# Side-chain swaps in a nanobody against a BAH domain-containing protein

The target was a BAH domain-containing protein from flowering plants (Mesangiospermae).

Target sequence: MAKTKPGRKDLDSYTIKGTNKVVRPGDCVLMRPSDTDKPPYVALVEKIEADHRNSVKVRVRWYYRPEESIGGRRQFHGAKELFLSDHYDVQSAHTIEGKCTVHSFKNYSKLENVGAEDYFCRFEYKASTGGFTPDRVAVYCKCEMPYNPDDLMVQCEGCKDW

Starting nanobody, numbered sequentially along the chain: QLQLQESGPGLVKPSETLSLTCTVSGGSIGIMSYIWGWIRQPPGKGLEWIGHIYAPGSAKYNPSLENRVTISVDTSKNQFSLKLSSVTAADTAVYYCARGILDVESDGYYLYDYRGQGTLVTVSS

Structure prediction before any mutation:
């Protein structure tokens, strides 16, 4: 039996099953992993599509947790830090568990209360090489260590900086 | 140093399911930019790609095998596995597990840069 190629339709939105939360292109989402022991993956939704059978797919750009990157989690990485990768993928919309917010570092630093669904990103990440953009960030002292927003504020002894 | 080690039965009866596990050491299967694949080589033949899986659980399979093949990942054990159902003598081969790097610019077609030593699986009565 030969099948013709199915048509695809762009959708403006997707409502997460069992909720009133609406996902649109540009939103960040939490996606259920196939392995039940992992925290959900974080993705930027770029496009939402339906096929002729009403199966909804999302085109996403993955955020990586530092431990999911080639270089691993470093001491200066925040607990809610994500890297925006160049890794695109297509996933079933049914894997979306909820929405989240990925803030700029500046906006994250201004939050009075960091919620469970708040994250931040200051690096883009090239999945094939493990490289970052930018390859350095503003430092607060001569030690040239990026600031970890989860650290207690201490004066750098070597530089006497804030 | 990254090491990949295949394990599983070396003899499988026709019509049953071939089941192999690859244990990864010296690296983490949770790295999202790596792909984890299975490749086989029948006696006297070239290599045949079976499929691979990404950490989020998205898998791709050789179309000639996709009705019979499942690849899965167990990040808690740092392992990934192959199940190939309804085997015949044609499935006799040396099976390798392998790691590649996702090339997002090439739509997911990659070279594998590490592989295990291989394990012979014979399908016989």
């Amino acid at each position: 039996m030969a099948k013709t190629k199915p048509g695809r339709k762009d959708l403006d939105s997707y409502t997460i099953k069992g909720t009133n939360k609406v996902v649109r292109p540009g939103d960040c989402v939490l996606m259920r992993p196939s392995d039940t022991d992992k925290p959900p993956y974080v993705a930027l939704v770029e496009k939402i599509e339906a096929d002729h059978r009403n199966s909804v797919k999302v085109r996403v750009r993955w955020y990586y947790r530092p431990e999911e990157s080639i270089g691993g989690r470093r001491q200066f990485h925040g607990a809610k830090e994500l890297f925006l990768s160049d890794h695109y993928d297509v996933q079933s919309a049914h894997t979306i568990e909820g929405k989240c917010t990925v803030h700029s570092f500046k906006n994250y630093s201004k939050l009075e209360n960091v919620g469970a669904e708040d994250y931040f990103c200051r690096f883009e990440y090239k999945a094939s090489t493990g490289g970052f953009t930018p390859d350095r960030v503003a430092v607060y002292c001569k030690c040239e260590m990026p600031y970890n927003p989860d650290d207690l504020m201490v004066q750098c002894e070597g530089c006497k900086d804030w | 140093q990254l090491q990949l080690q295949e394990s599983g039965p070396g003899l499988v009866k026709p019509s049953e399911t071939l089941s192999l596990t690859c244990t990864v050491s010296g690296g983490s299967i949770g790295i999202m930019s790596y792909i984890w694949g299975w490749i086989r080589q029948p006696p006297g033949k070239g290599l045949e790609w079976i499929g691979h899986i990404y950490a989020p659980g998205s898998a791709k399979y050789n179309p000639s095998l996709e009705n019979r093949v499942t690849i899965s990942v167990d990040t808690s054990k740092n392992q990934f596995s192959l199940k190939l159902s309804s085997v015949t003598a044609a499935d006799t081969a040396v099976y390798y597990c392998a790691r590649g790097i996702l090339d997002v610019e090439s739509d997911g077609y990659y070279l594998y840069d590490y592989r295990g030593q291989g394990t012979l699986v014979t399908v016989s009565s």

All structures and binding effects described here were computed rather than measured, and may be mistaken.

## 1. Tyr34Thr + Tyr54His

The first candidate, Tyr34Thr + Tyr54His, was expected to hurt binding. In the starting nanobody, Tyr34 in CDR1 lay against target Ile70, and Tyr54 in CDR2 against target His87. With both side chains made smaller, the binder could not be placed reliably. Lost aromatic packing was a plausible cause, though neither swap could be blamed alone. The starting sequence remained the working design.

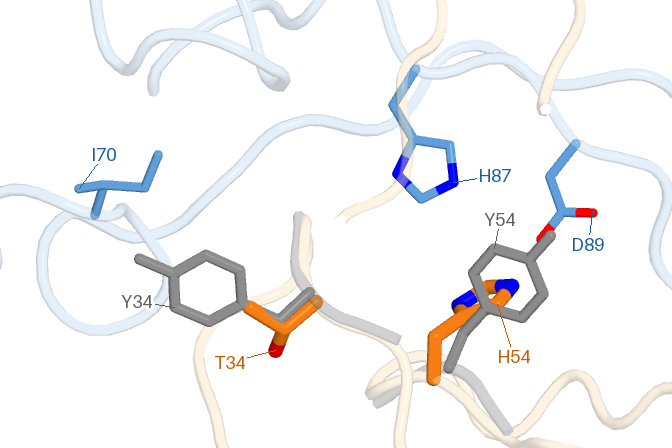
Tyr34Thr + Tyr54His near target Ile70, His87 and Asp89, with old side chains gray, new ones orange and target residues blue. In every panel, a dashed line is a polar contact in that particular model; the discussion ignores those that don't recur across predictions.

## 2. Ser58Trp + Ser106Asp

Ser58Trp + Ser106Asp was expected to help, and became the working design. Ser58 in CDR2 had hydrogen-bonded to target Gln91. Tryptophan kept a bond to that residue and spread its ring over target Pro33, Trp62, Gln91 and Thr95. The added surface may have outweighed the packing lost between binder Pro56 and target Trp62, and between framework Thr75 and target Lys38. CDR3 position 106 had no lasting contact either way, but its contribution could not be separated.

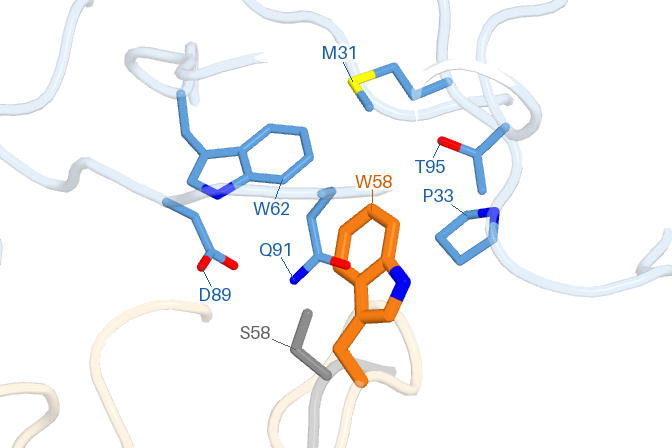
Ser58Trp among target Pro33, Trp62, Gln91 and Thr95.

## 3. Leu111Asp

The CDR3 swap Leu111Asp was expected to help greatly and was carried forward. Neither side chain engaged the target steadily, and the only new contact, binder Val104 against target Asp86, hardly explained so large a gain. Trading a hydrophobic side chain for a charged one may have changed how the loop settled.

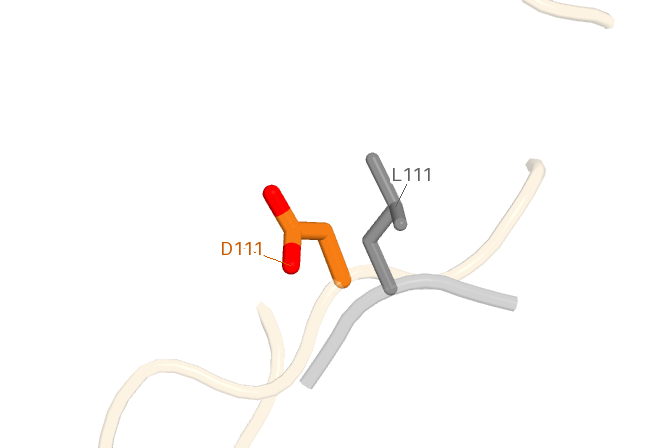
Leu111Asp, with no target residue near enough to draw.

## 4. Gly30Glu

Gly30Glu, in CDR1, was expected to hurt badly. Like glycine, glutamate only grazed target Glu68, but contacts shifted in CDR2. Target Gln91 lost its hydrogen bond to binder Trp58 and gained one to Tyr54, while binder Ala55 and Trp58 settled against target Tyr41 and Met31, respectively. Repulsion from Glu68 was possible, although the distant changes suggested that adding a side chain had disturbed the binder's seating.

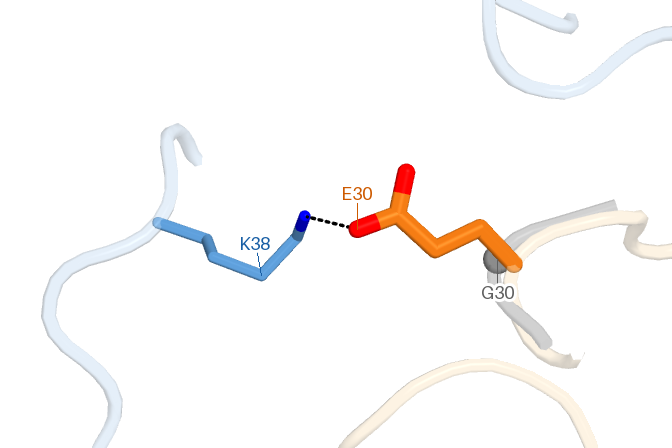
Gly30Glu beside target Lys38.

## 5. Gly30Ser

With Gly30Ser, binding was again expected to suffer greatly. Serine also just brushed target Glu68, and binder Trp58 again lost its bond to target Gln91. Target Tyr41 now met binder Ala55 and Trp58 instead of packing against Pro56, and Trp58 also reached target Met31. Since a small neutral residue was costly too, this working design probably depended on glycine's size or backbone freedom.

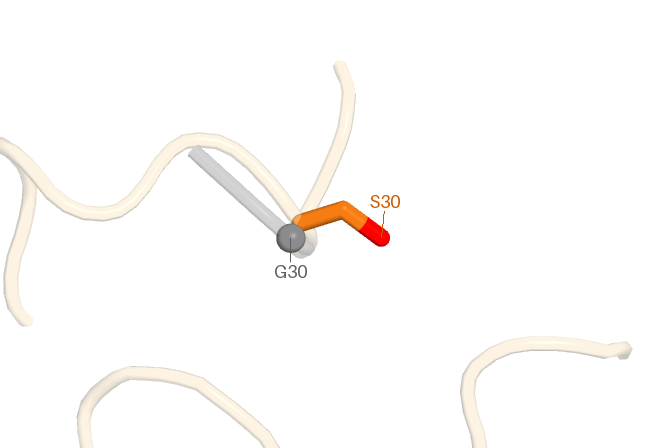
Gly30Ser, with no target residue within drawing range.

## 6. Tyr54Asn + Tyr112Phe

Together, Tyr54Asn + Tyr112Phe were expected to hurt severely. In the working design, binder Tyr54 by now hydrogen-bonded to target Trp62 and Asp89 as well as resting on His87. The shorter asparagine held none of these contacts, while CDR3 position 112 had no steady partner before or after. The losses at position 54 offered the likelier explanation, but an indirect effect of Phe112 remained possible.

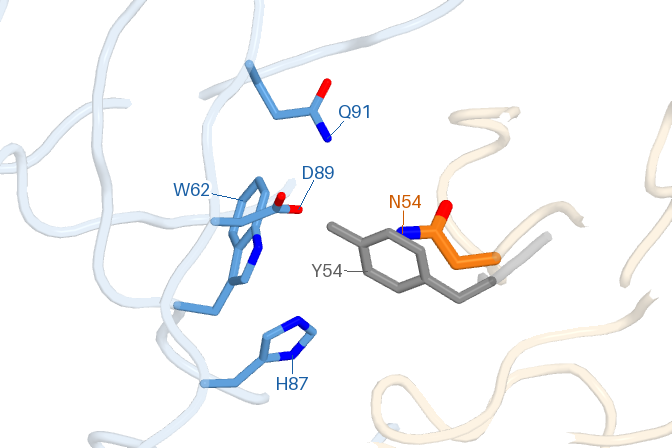
Tyr54Asn facing target Trp62, His87, Asp89 and Gln91.

## 7. Tyr54Asn + Trp58Ser + Glu105Ser

The candidate Tyr54Asn + Trp58Ser + Glu105Ser was expected to help, and all three swaps entered the working design. The binder gave up the contacts of both aromatic side chains, and Asn54 and the restored Ser58 each hydrogen-bonded to target Asp89, whose carboxylate suits small donors. Binder Pro56 regained its packing against target Trp62, and the backbone of binder Thr75 bonded to target Lys38.

Asn54 had found no partner alongside Trp58, so the smaller neighbour may have let it approach Asp89. CDR3 position 105 had no steady contact on either side of this swap, though removing its charge could also have mattered.

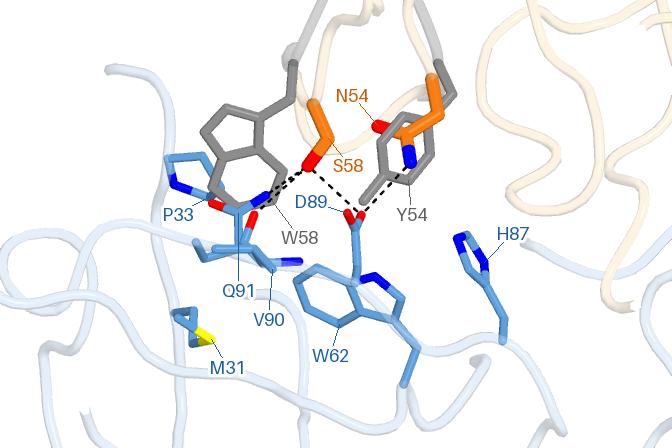
Tyr54Asn + Trp58Ser near target Trp62, His87, Asp89 and Gln91.

## 8. Lys60Ser + Tyr109Asp

Lys60Ser + Tyr109Asp was expected to make little difference and was not kept. Neither position 60 in CDR2 nor 109 in CDR3 held a lasting contact with either side chain, consistent with their tolerating a shift toward negative charge.

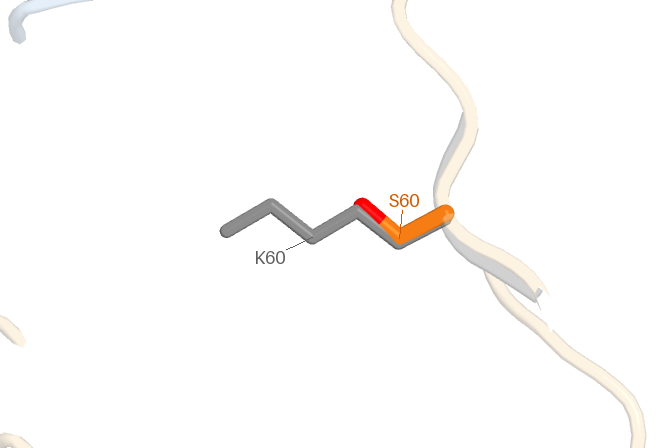
Lys60Ser, with no target residue close enough to show.

## 9. Tyr34Arg

Tyr34Arg was expected to hurt binding. Arginine still lay against target Ile70, so the contacts alone did not explain the decline. A flexible, charged side chain was presumably a poorer partner for that hydrophobic residue than a flat aromatic ring.

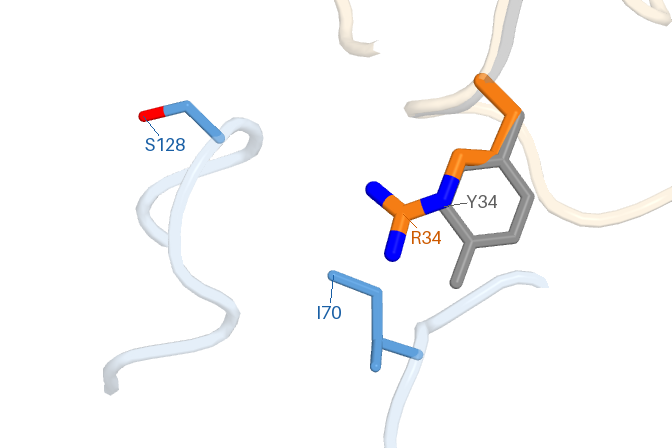
Tyr34Arg with target Ile70 and Ser128.

## 10. Gly30Ser

Made in the newer working design, Gly30Ser was expected to leave binding about the same, and glycine stayed. Where glycine had skimmed target Glu68, serine hydrogen-bonded to target Lys38. The contrast with candidate 5 suggested that the cost of a side chain here depended on the rest of the binder, perhaps on whether bulky residues occupied positions 54 and 58.

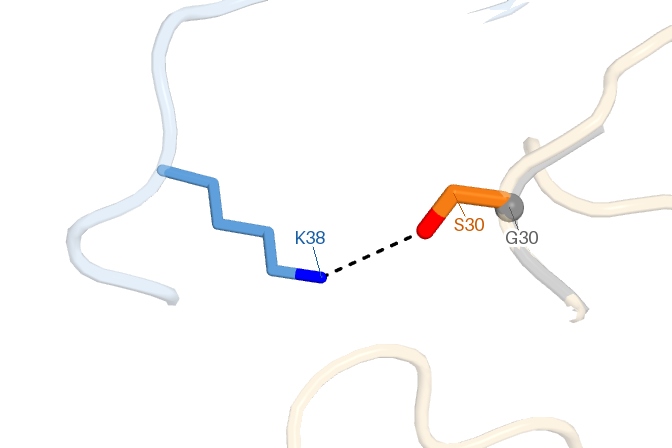
Gly30Ser next to target Lys38.

## 11. Asp103Thr + Val104Gly

No clear change was expected from Asp103Thr + Val104Gly, and the pair was set aside. In CDR3, Thr103 made a glancing contact with target Ser128 that aspartate had lacked, while Gly104 lost valine's packing against target Asp86. Either that packing was worth little or the two effects cancelled.

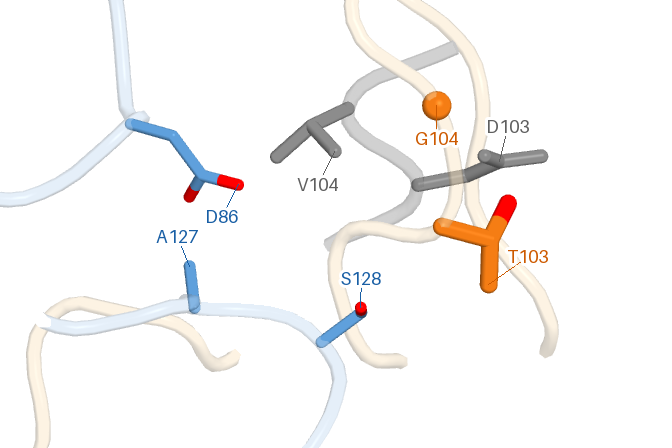
Asp103Thr + Val104Gly near target Asp86, Ala127 and Ser128.

## 12. Gly30Ser + Ile35Leu + Val104Gly

Gly30Ser + Ile35Leu + Val104Gly was expected neither to help nor to hurt, leaving the working design unchanged. Binder Ser30 again bonded to target Lys38, position 35 had no steady partner, and Gly104 again let go of target Asp86. A second neutral result without valine strengthened the inference that its contact with this acidic residue was dispensable.

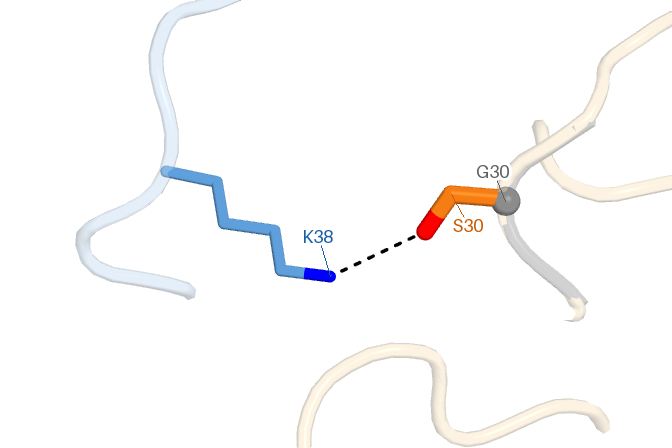
The Gly30Ser swap with target Lys38.

## 13. Pro56Asn

The CDR2 swap Pro56Asn was expected to hurt greatly. Proline had nestled against target Tyr41 and Trp62, whereas asparagine reached only Tyr41. The hydrogen bonds from binder Asn54 to target Asp89 and from binder Thr75 to target Lys38 also disappeared.

Gains in CDR1 did not compensate: the Met32 backbone bonded to target Tyr64, and Ser33 touched target Ile70 and bonded to target Tyr125. Proline probably both supplied a nonpolar face for the aromatic rings and held CDR2 in shape.

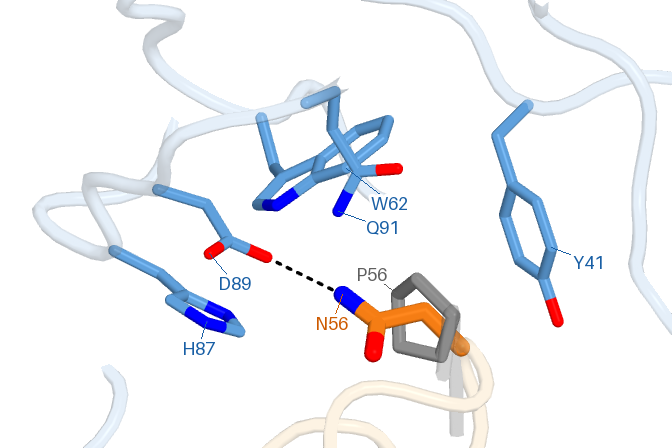
Pro56Asn among target Tyr41, Trp62 and Asp89.

## 14. Ile35Leu

On its own, Ile35Leu was expected to have little effect and was not adopted. Neither isomer at this CDR1 position made lasting contact with the target, in keeping with candidate 12.

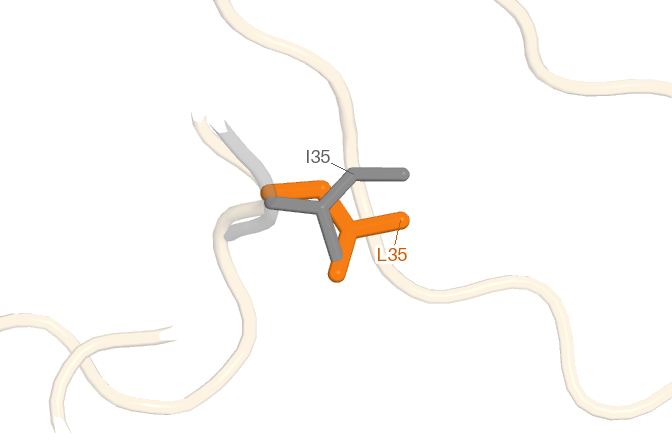
Ile35Leu, with no target residue near enough to appear.

## 15. Ile31His + Tyr34Leu

Ile31His + Tyr34Leu was expected to hurt substantially. Binder Ile31 had rested against target Ser69 and Ile70, with binder Tyr34 also covering Ile70. After the swaps, no dependable binding arrangement emerged. A more polar residue at 31 and the loss of the ring at 34 may have undone this hydrophobic patch, though their shares were unknown.

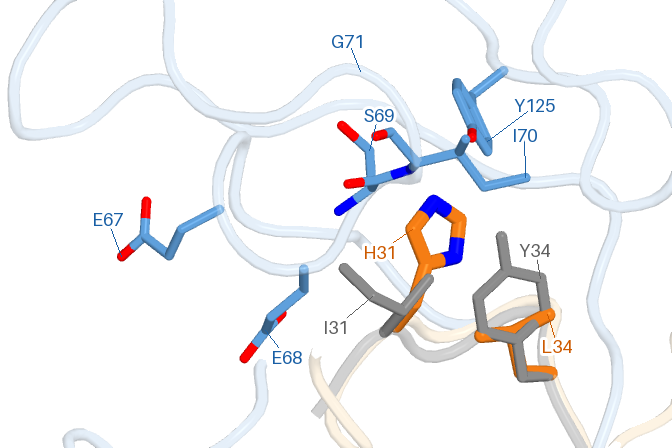
Ile31His + Tyr34Leu, overlaid on the earlier design's pose, near target Glu68, Ser69 and Ile70.

## 16. Tyr109Asp

Binding was expected to stay much the same with Tyr109Asp, so tyrosine remained. Neither residue engaged the target steadily. Set beside Leu111Asp, this suggested that extra negative charge in CDR3 was not a general benefit.

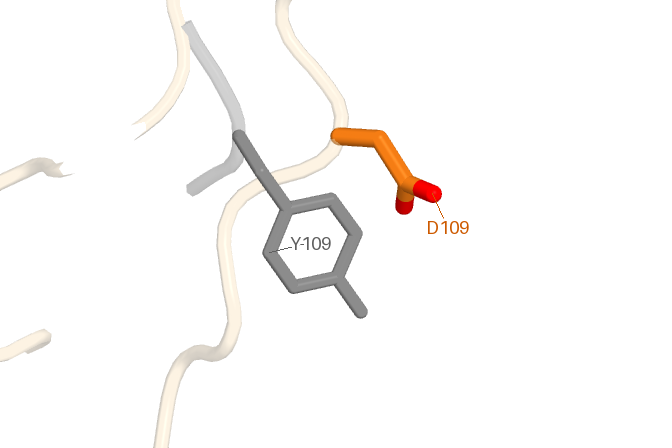
Tyr109Asp, with the old binder overlaid on the new pose and no target residue close enough to draw.

## The final design and what the target favored

The best design overall was candidate 7, expected to bind far better than the start and modelled with a confident interface. It carried Tyr54Asn + Glu105Ser + Ser106Asp + Leu111Asp, position 58 having returned to serine.

Final sequence: QLQLQESGPGLVKPSETLSLTCTVSGGSIGIMSYIWGWIRQPPGKGLEWIGHINAPGSAKYNPSLENRVTISVDTSKNQFSLKLSSVTAADTAVYYCARGILDVSDDGYYDYDYRGQGTLVTVSS

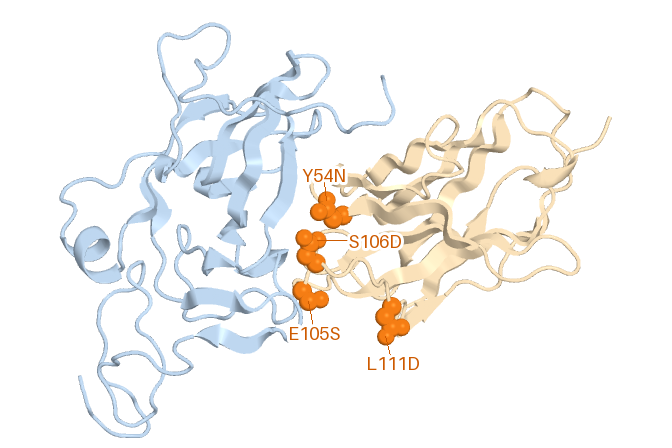
The whole final complex, with the target pale blue, the binder pale orange and side chains that differ from the start as orange spheres.

The predictions favored a largely nonpolar CDR1 surface, with Ile31 and aromatic Tyr34 covering target Ile70. Binder Met32 lay against target Tyr41, Trp62, Tyr64 and Glu68 and shared a backbone hydrogen bond with Glu68, although it was never varied. In CDR2, they favored Pro56 against target Tyr41 and Trp62, and small hydrogen-bond donors at 54 and 58, taken together, facing target Asp89.

In CDR3, the untested Ile101 and Leu102 met target Ser128 and His87, and aspartate was strongly preferred to leucine at 111 despite making no steady contact. Positions 35, 60, 103, 104 and 109 tolerated the swaps tried.

The predictions argued against replacing Pro56 or the binder residues around target Ile70, and cautioned against shortening Tyr54 while Trp58 remained. Glycine was the safest choice at position 30, where serine was tolerated in one setting and very costly in another.